# An antibody Fv against an Sm ribonucleo-like protein

A glutamate on a helix of the target, an Sm ribonucleo-like protein from Acidobacteriota, stands out at this site: the starting antibody surrounds it with aromatic rings and hydroxyl groups.

Target sequence: MPEAIVPPKPGGKGGTRAPEQTFEETRYLRQLIENQTPVRVRLSNNEEVVGVVEYYDTSFIRITRDGAPNLFIFKHDIKYLIEDGS

Starting Fv: VH: EVQLLESGGGLVQPGGSLRLSCAASGFTDDDYYDSWVRQAPGKGLEWVSSIFLRLGSIYYADSVKGRFTISRDNSKNTLYLQMNSLRAEDTAVYYCARDYRSGGGAYQLEQVWGQGTTVTVSS VL: QAVLTQPASLSASPGASASLTCTLRSGISVGKHFIYWYQQKPGSPPQYLLRYYSDSLKQQGSGVPSRFSGSKDASANAGILLISGLQSEDEADYYCMIYHNNSQVFGGGTKLTVL

Here is the predicted structure of the unmutated complex.
Amino acid sequence: MPEAIVPPKPGGKGGTRAPEQTFEETRYLRQLIENQTPVRVRLSNNEEVVGVVEYYDTSFIRITRDGAPNLFIFKHDIKYLIEDGS
Amino acid sequence: EVQLLESGGGLVQPGGSLRLSCAASGFTDDDYYDSWVRQAPGKGLEWVSSIFLRLGSIYYADSVKGRFTISRDNSKNTLYLQMNSLRAEDTAVYYCARDYRSGGGAYQLEQVWGQGTTVTVSS
Amino acid sequence: QAVLTQPASLSASPGASASLTCTLRSGISVGKHFIYWYQQKPGSPPQYLLRYYSDSLKQQGSGVPSRFSGSKDASANAGILLISGLQSEDEADYYCMIYHNNSQVFGGGTKLTVL
């Protein structure tokens, strides 16, 4: 069994925001990074990016591609992300 | 400039224990993956264990689960492999390896290996 | 059944090309994996050469000559390391590796002889 991730934090209190990540999202993104799994990301403008997730936080993911600058993709601009299956 | 250096190998009887060390130097980033990979005499490479620094995940090969423990001491920039209940089939050169980032602003995944340390398990 | 299979040996002439194969077990698709390649000379640790997923997603190790390149043969379910313009110093053992189920899995290695 892969290493267990801390469960998602509950919603926030008054002046604090709830974490935007769940433990399921975090676990999945960790697996993508750890296995260097190629992904295909469909953006809100319908463009497609293929690369490897190398970093994430509450707001964005970072995709590494061959010979190109790192691409920081804000989560709100993602229609979907799937493992590239070619 | 980056370097990994293993130590702690030696001759040990079956059932014994050893702790291997892998000292790291020259790295400027804290986001990397460390592994132990071994090679028995005249044989190929066999992955043993990995630890992912930022993510904290740890994985073991089935052949060593329950006997070996990978760990790090960040204050010493050192990776460890505690090997218990050693068997003759654990005889090998043990390498540490690190996947790390280079290239400053442009991400470039690199991998470096140490020179290895020899473990011999023999009565 | 082995996860990765490599031929035990391969010979080629100086100046020619060598094509080293790394075949994945049935049920594991080469199209879904980076194939990592390593060179090991006698008495030395392995050295990372490159990894290849596709022509648009691949990386060469620093200092690795461009005559080393990766590709895939989808019909054979195999990764390929191509070494062109073979030199005597290319004589070595070559290993492939994939990440599989949170593990690193190595092939058995190919001994390349340049003669």
């Amino acid at each position: 069994m892969p290493e267990a991730i801390v469960p998602p934090k509950p919603g926030g209190k008054g002046g604090t925001r709830a974490p935007e990540q769940t433990f399921e999202e975090t676990r999945y993104l960790r697996q993508l990074i750890e296995n260097q799994t190629p992904v295909r990301v469909r953006l809100s403008n319908n463009e497609e990016v293929v690369g490897v997730v190398e970093y994430y936080d509450t707001s964005f993911i970072r995709i590494t591609r061959d010979g190109a600058p790192n691409l920081f993709i804000f989560k709100h601009d993602i229609k979907y992300l799937i493992e590239d299956g070619s | 400039e980056v370097q990994l250096l293993e130590s702690g190998g030696g001759l040990v009887q079956p059932g014994g224990s050893l702790r291997l060390s892998c000292a790291a130097s020259g790295f400027t980033d804290d986001d990397y993956y460390d592994s132990w990979v071994r090679q028995a005499p005249g044989k190929g490479l066999e992955w043993v264990s990995s630890i992912f620094l930022r993510l904290g995940s740890i994985y073991y090969a089935d052949s060593v689960k329950g006997r070996f423990t990978i760990s790090r001491d960040n204050s010493k920039n050192t990776l460890y492999l505690q090997m218990n209940s050693l068997r003759a089939e654990d005889t090998a050169v043990y390498y540490c390896a690190r996947d790390y980032r280079s290239g400053g602003g442009a991400y470039q995944l690199e991998q470096v290996w140490g020179q290895g340390t020899t473990v011999t398990v023999s009565s | 059944q082995a996860v990765l299979t490599q031929p035990a040996s391969l010979s080629a002439s100086p100046g020619a090309s060598a094509s080293l194969t790394c075949t994945l077990r049935s049920g594991i698709s080469v199209g879904k994996h980076f194939i990592y390649w390593y060179q090991q000379k006698p008495g030395s640790p392995p050295q990372y050469l490159l990894r290849y997923y596709s022509d648009s997603l691949k990386q060469q190790g620093s200092g690795v000559p461009s005559r080393f390149s990766g590709s895939k043969d989808a019909s054979a379910n195999a990764g390929i390391l191509l070494i062109s313009g073979l030199q005597s110093e290319d004589e070595a053992d070559y290993y492939c590796m994939i990440y599989h189920n949170n593990s690193q899995v190595f092939g058995g290695g190919t001994k390349l002889t340049v003669l």

HC and LC denote the binder's heavy and light chains, each numbered sequentially. All structures and binding effects here are computed, not measured. Each design is built on and compared with the baseline, the best design so far.

## CDR-H2 and the target helix

Benchmarked against the starting baseline, HC p.Leu55Val ranks far lower for predicted binding. The leucine rests against target Ile33 and Glu34, whereas the valine design has no reliable pose. A shorter, β-branched side chain may fail to reach the helix.

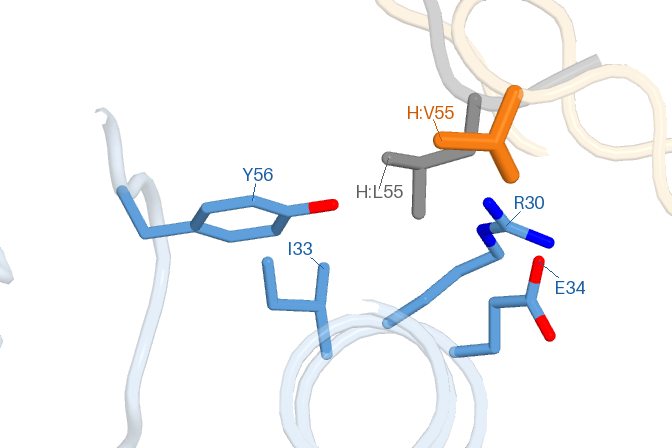
HC p.Leu55Val, with the old side chain gray, the new one orange, and target Arg30, Ile33, Glu34 and Tyr56 blue. Each close-up shows one of several predicted models, with close polar atoms joined by dashes; some don't hold up in repeat predictions, and the text doesn't count them.

HC p.Arg54Asp is predicted to render the binder far less potent. The arginine lies against target Tyr55, and with aspartate the complex becomes uncertain. The substitution probably gives up that packing while bringing negative charge near target Glu54.

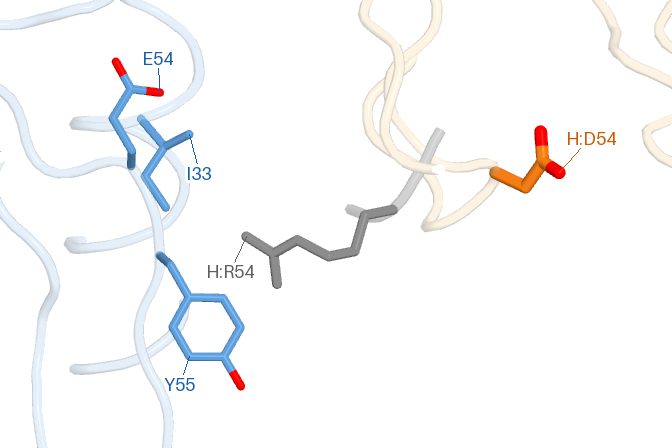
HC p.Arg54Asp, overlaid on the baseline pose, with target Ile33, Glu54 and Tyr55.

## CDR-L2 and the target strands

In a word, the prediction for LC p.Leu57Thr is worse, and by a wide margin. The leucine fits against target Pro38, Gly51 and Arg65. No dependable pose emerges with threonine, which may be too short and polar to cover this patch.

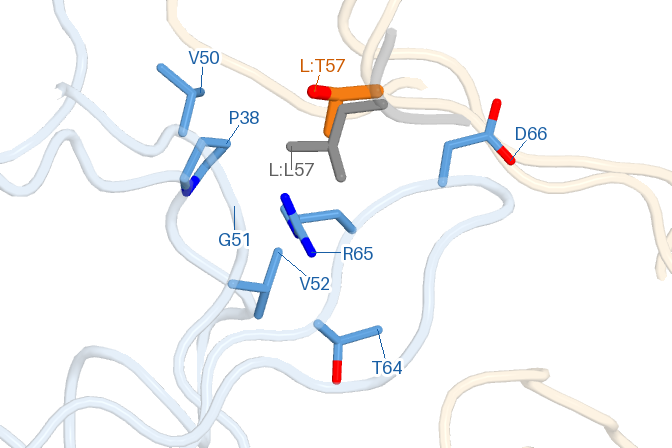
LC p.Leu57Thr, overlaid on the baseline pose, near target Pro38, Gly51 and Arg65.

The modelled interaction of LC p.Leu57Gln loses much of the baseline's strength, and its geometry is unresolved. Glutamine has the length that threonine lacks, which suggests that leucine's shape and nonpolar tip matter beside target Pro38.

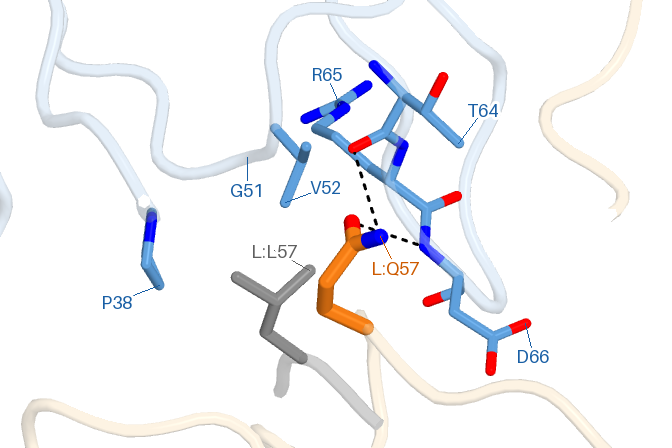
LC p.Leu57Gln near target Pro38, Gly51 and Arg65.

## Polar contacts at target Glu34 and Asp84

Against the baseline, HC p.Ser57Tyr ranks far lower for computed binding. The serine hydrogen-bonds to target Arg30 and Glu34, while the tyrosine design cannot be placed with confidence. Tyrosine keeps a hydroxyl but carries it much farther out, on a ring that probably crowds the helix.

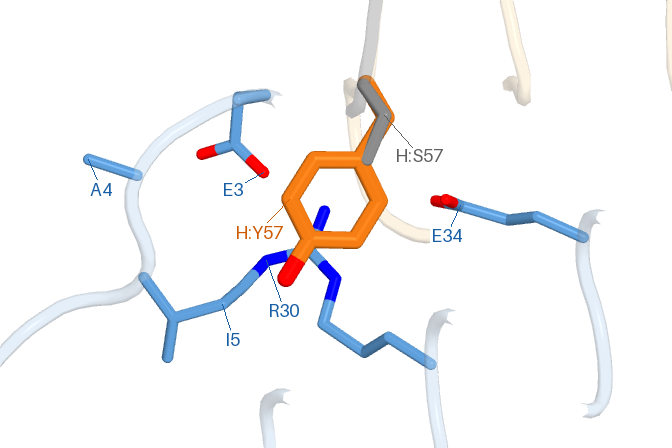
HC p.Ser57Tyr, overlaid on the baseline pose, near target Ile5, Arg30 and Glu34.

LC p.Tyr53His makes the binder more potent in the prediction and enters the baseline. Like tyrosine, histidine sits against target Pro38 and Asp84 and hydrogen-bonds to Asp84. The smaller ring may suit the spacing, but the unchanged contacts do not explain the gain.

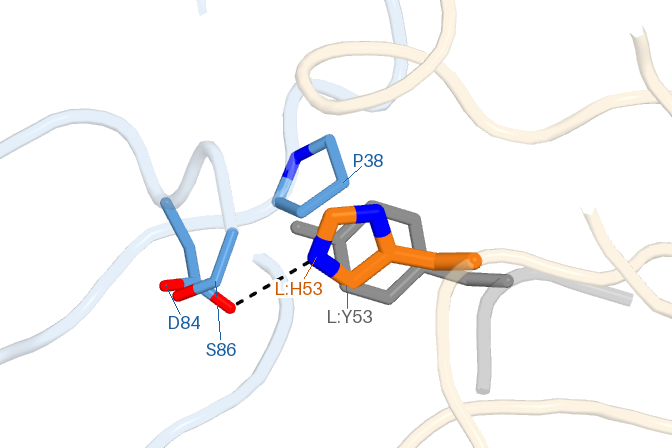
LC p.Tyr53His with target Pro38, Asp84 and Ser86.

## CDR-L1 around target Pro38

For LC p.Phe34Tyr with LC p.His53Phe, the computed verdict is much worse. In the baseline, LC Phe34 covers target Pro38 and Val52, and LC His53 bonds to target Asp84. The pair adds a hydroxyl at a nonpolar patch and removes a hydrogen-bonding group. Either could be why no clear pose remains.

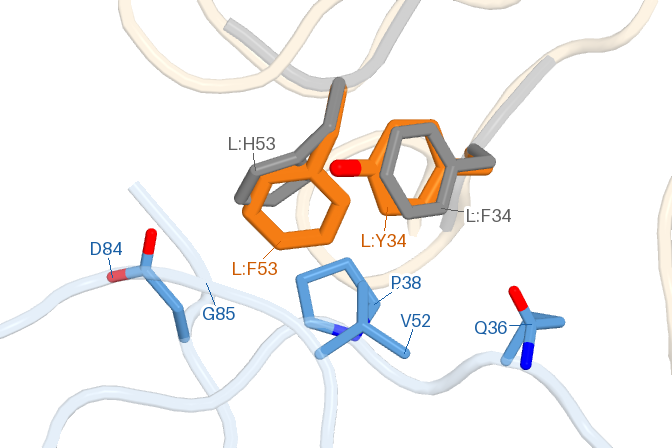
LC p.Phe34Tyr and LC p.His53Phe, overlaid on the baseline pose, near target Pro38, Val52 and Asp84.

With LC p.Lys32Asn, the predicted interaction weakens sharply. The lysine only grazes target Pro38, Asp84 and Gly85, so direct contact hardly explains why the pose becomes unreliable. Its positive charge may offer longer-range attraction to Asp84.

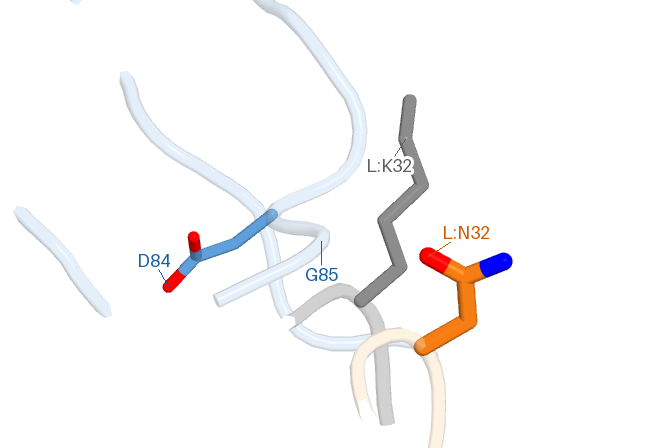
LC p.Lys32Asn with target Asp84 and Gly85.

## CDR-H3 and the neighbouring LC loops

Set beside the baseline, HC p.Gln108Lys ranks about equally for predicted binding and is not kept. Neither side chain holds a lasting contact with the target, which probably explains why the added charge matters little.

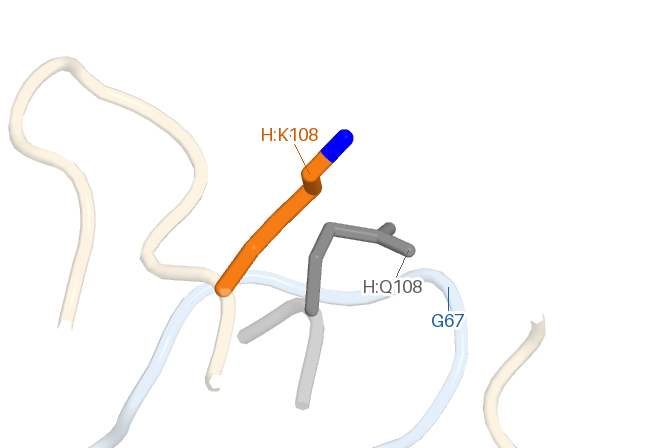
HC p.Gln108Lys with target Gly67.

LC p.Leu57Tyr is expected to leave the binder far less potent. Leucine touches target Pro38 and Gly51 in the current baseline, and tyrosine yields no trustworthy pose. Together with threonine and glutamine, this points to a space suited to a medium-sized aliphatic side chain.

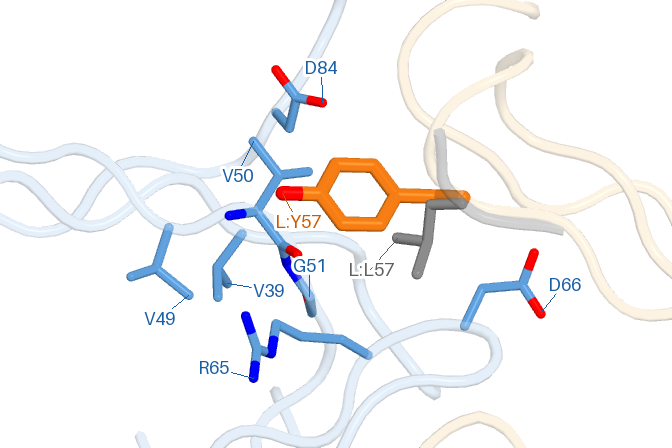
LC p.Leu57Tyr, overlaid on the baseline pose, near target Val50, Gly51 and Arg65.

## Aromatic residues around the end of the helix

Summed up briefly, LC p.Phe34Asn with LC p.Tyr36Leu is predicted to be far worse. LC Phe34 lies over target Pro38 and Val52, while LC Tyr36 only brushes target Gln36. The new design has no settled placement. Lost aromatic cover is a plausible cause, though neither substitution is tested alone.

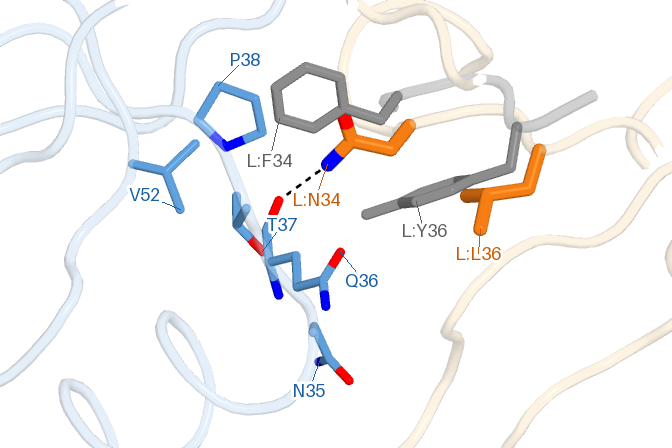
LC p.Phe34Asn and LC p.Tyr36Leu near target Gln36, Pro38 and Val52.

The design combining HC p.Tyr59Asp and LC p.Tyr99Asn loses a great deal of modelled binding strength, along with any credible pose. HC Tyr59 both leans on and hydrogen-bonds to target Glu34, and LC Tyr99 lies along target Asn35 and Gln36. Aspartate may repel Glu34, but losing either ring could also matter.

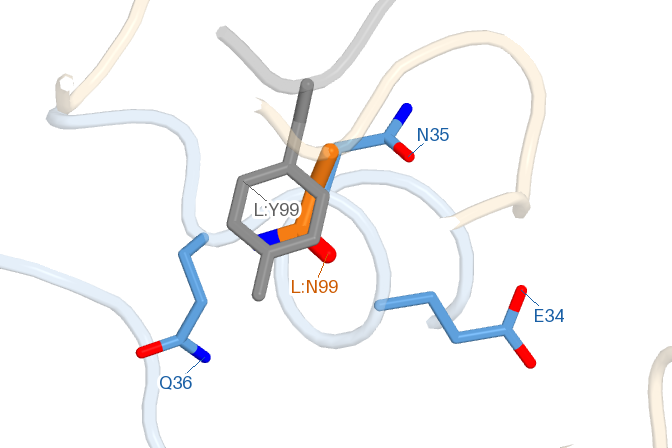
LC p.Tyr99Asn with target Glu34, Asn35 and Gln36.

Compared with the baseline, HC p.Arg54Ser with LC p.Tyr99Ser ranks far lower for predicted binding. The arginine makes only glancing contact with target Tyr55 in this baseline, while the tyrosine covers target Asn35 and Gln36. The serines may be too small, but the pose is uncertain and their effects cannot be separated.

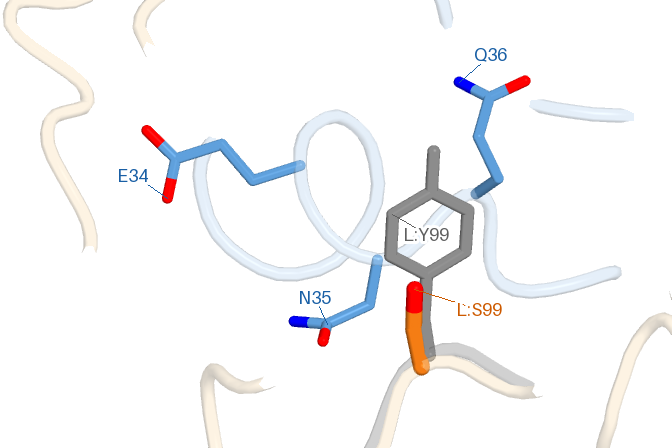
LC p.Tyr99Ser, overlaid on the baseline pose, with target Glu34, Asn35 and Gln36.

HC p.Phe52Tyr renders the binder far less potent in the model. Phenylalanine presses against target Glu34, and adding just a hydroxyl leaves the binding mode undefined. There may be no room for that oxygen beside the helix.

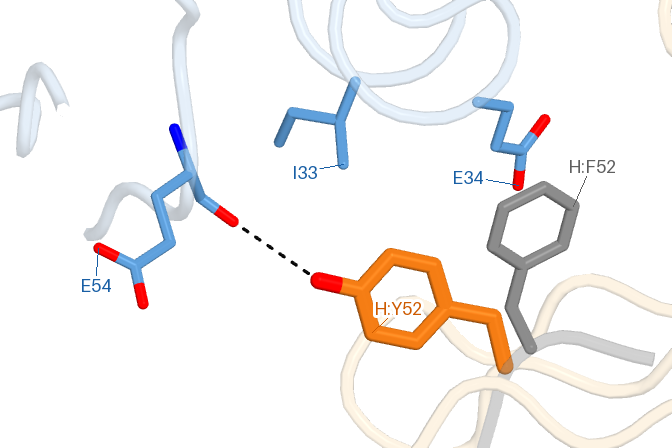
HC p.Phe52Tyr with target Ile33, Glu34 and Glu54.

## CDR-H3 and the target loop around Pro69

The one-word prediction for HC p.Gly105Ala is better, and it joins the baseline. Alanine, like glycine, only skims target Pro69 and Asn70. Elsewhere, a close approach between the positive charges of HC Arg101 and target Arg62 disappears. The methyl group may restrict CDR-H3 to a more suitable shape.

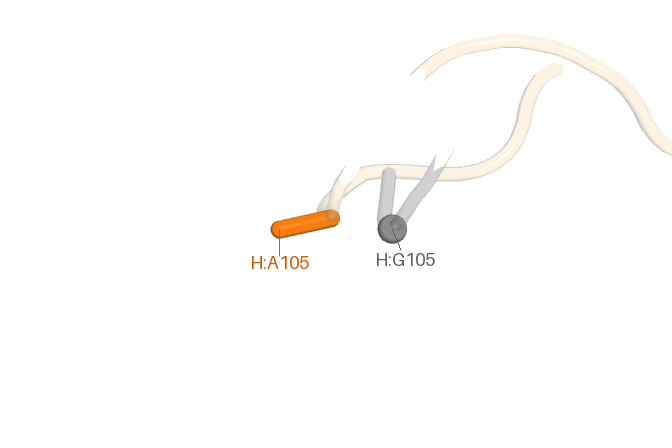
HC p.Gly105Ala, with no target residue near enough to draw.

With HC p.Ala106Tyr and LC p.Tyr99Leu, the modelled interaction gains strength, and both are carried forward. HC Ala106 meets only target Ala68, whereas tyrosine spreads across Gly67, Ala68 and Pro69. LC Leu99 preserves the packing against target Asn35 and Gln36. HC Ala105 also gains a backbone-to-backbone hydrogen bond with target Asn70, and LC Asn102 gains a hydrogen bond to target Glu34. Wider loop coverage may help, but neither substitution can be credited alone.

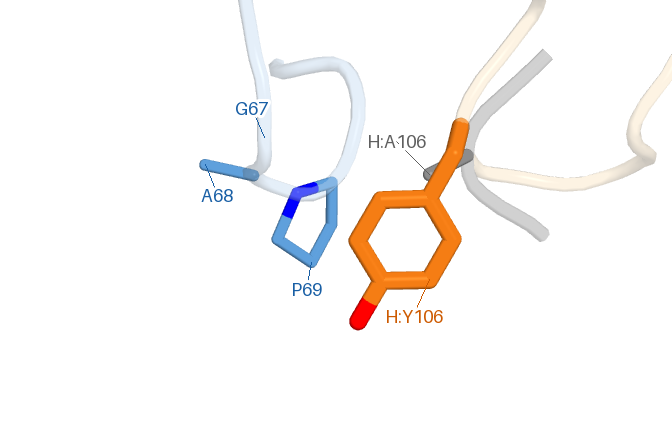
HC p.Ala106Tyr with target Gly67, Ala68 and Pro69.

## Polar side chains of CDR-H2 and CDR-L3

Benchmarked against this baseline, HC p.Arg54Gly ranks lower for predicted binding. The arginine now hydrogen-bonds to the backbone of target Glu54 and rests on target Tyr55, while glycine keeps no consistent contact. As with aspartate and serine, lost reach is a likely cost.

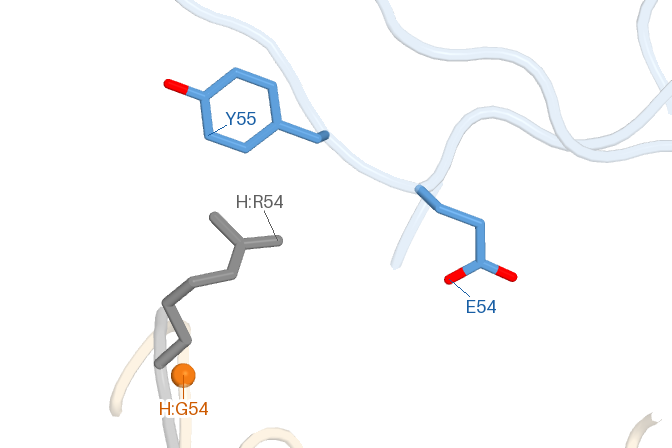
HC p.Arg54Gly with target Glu54 and Tyr55.

LC p.Asn102Gly leaves predicted potency about unchanged and is not adopted. The backbone hydrogen bond to target Asn35 survives. The bond to target Glu34 goes, as does the one from HC Arg54 to the target Glu54 backbone, suggesting that neither is essential.

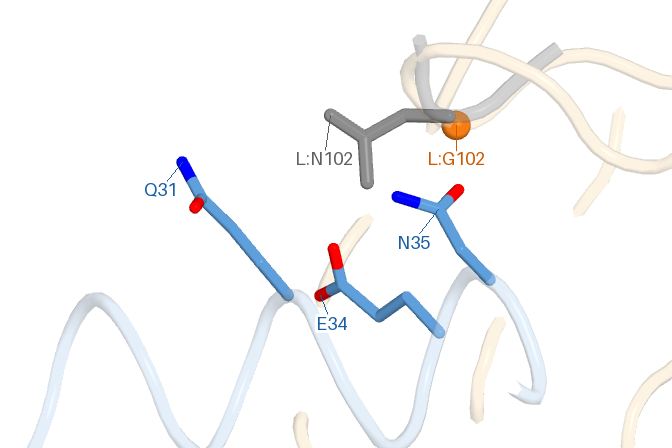
LC p.Asn102Gly with target Gln31, Glu34 and Asn35.

## The whole interface

The best design carries HC p.Gly105Ala, HC p.Ala106Tyr, LC p.Tyr53His and LC p.Tyr99Leu. It ranks far above the start for predicted binding, with a confidently modelled interface.

Its sequence: VH: EVQLLESGGGLVQPGGSLRLSCAASGFTDDDYYDSWVRQAPGKGLEWVSSIFLRLGSIYYADSVKGRFTISRDNSKNTLYLQMNSLRAEDTAVYYCARDYRSGGAYYQLEQVWGQGTTVTVSS VL: QAVLTQPASLSASPGASASLTCTLRSGISVGKHFIYWYQQKPGSPPQYLLRYHSDSLKQQGSGVPSRFSGSKDASANAGILLISGLQSEDEADYYCMILHNNSQVFGGGTKLTVL

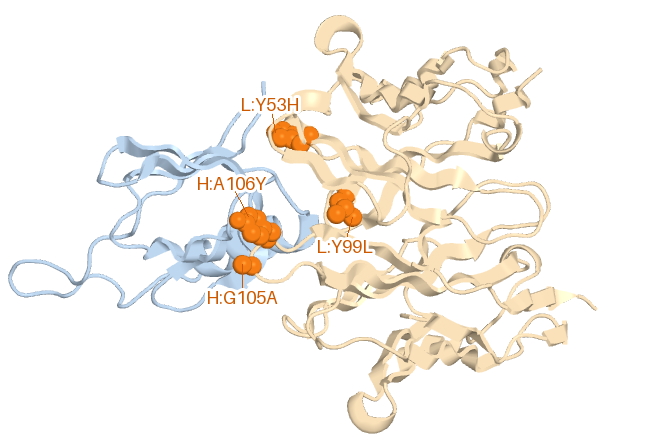
The final complex, with the target pale blue, the binder pale orange and side chains that differ from the start as orange spheres.

At the target helix, the predictions favor enclosing Glu34 with nonpolar HC Phe52 and Leu55, and supplying hydrogen bonds from a small HC Ser57 and an aromatic HC Tyr59. Nearby, they favor the long HC Arg54 against target Tyr55, and a sizeable side chain at LC 99, leucine or tyrosine, over target Asn35 and Gln36.

Around target Pro38, they favor nonpolar LC Phe34 and Leu57, with LC His53 bonding to target Asp84 and a positive LC Lys32 close by. Along target Gly67 to Asn70, they favor alanine at HC 105 and tyrosine at HC 106, the latter tested only with LC Leu99. The final model also has HC Arg101 in a salt bridge with target Glu54, HC Tyr107 against target Asn70, and LC Arg51 bonded to target Gln36, though no design varies these.

The predictions argue against enlarging HC Phe52 or Ser57, shortening HC Arg54 or Leu55, removing the charge of LC Lys32, or replacing LC Leu57 with a polar or bulky side chain.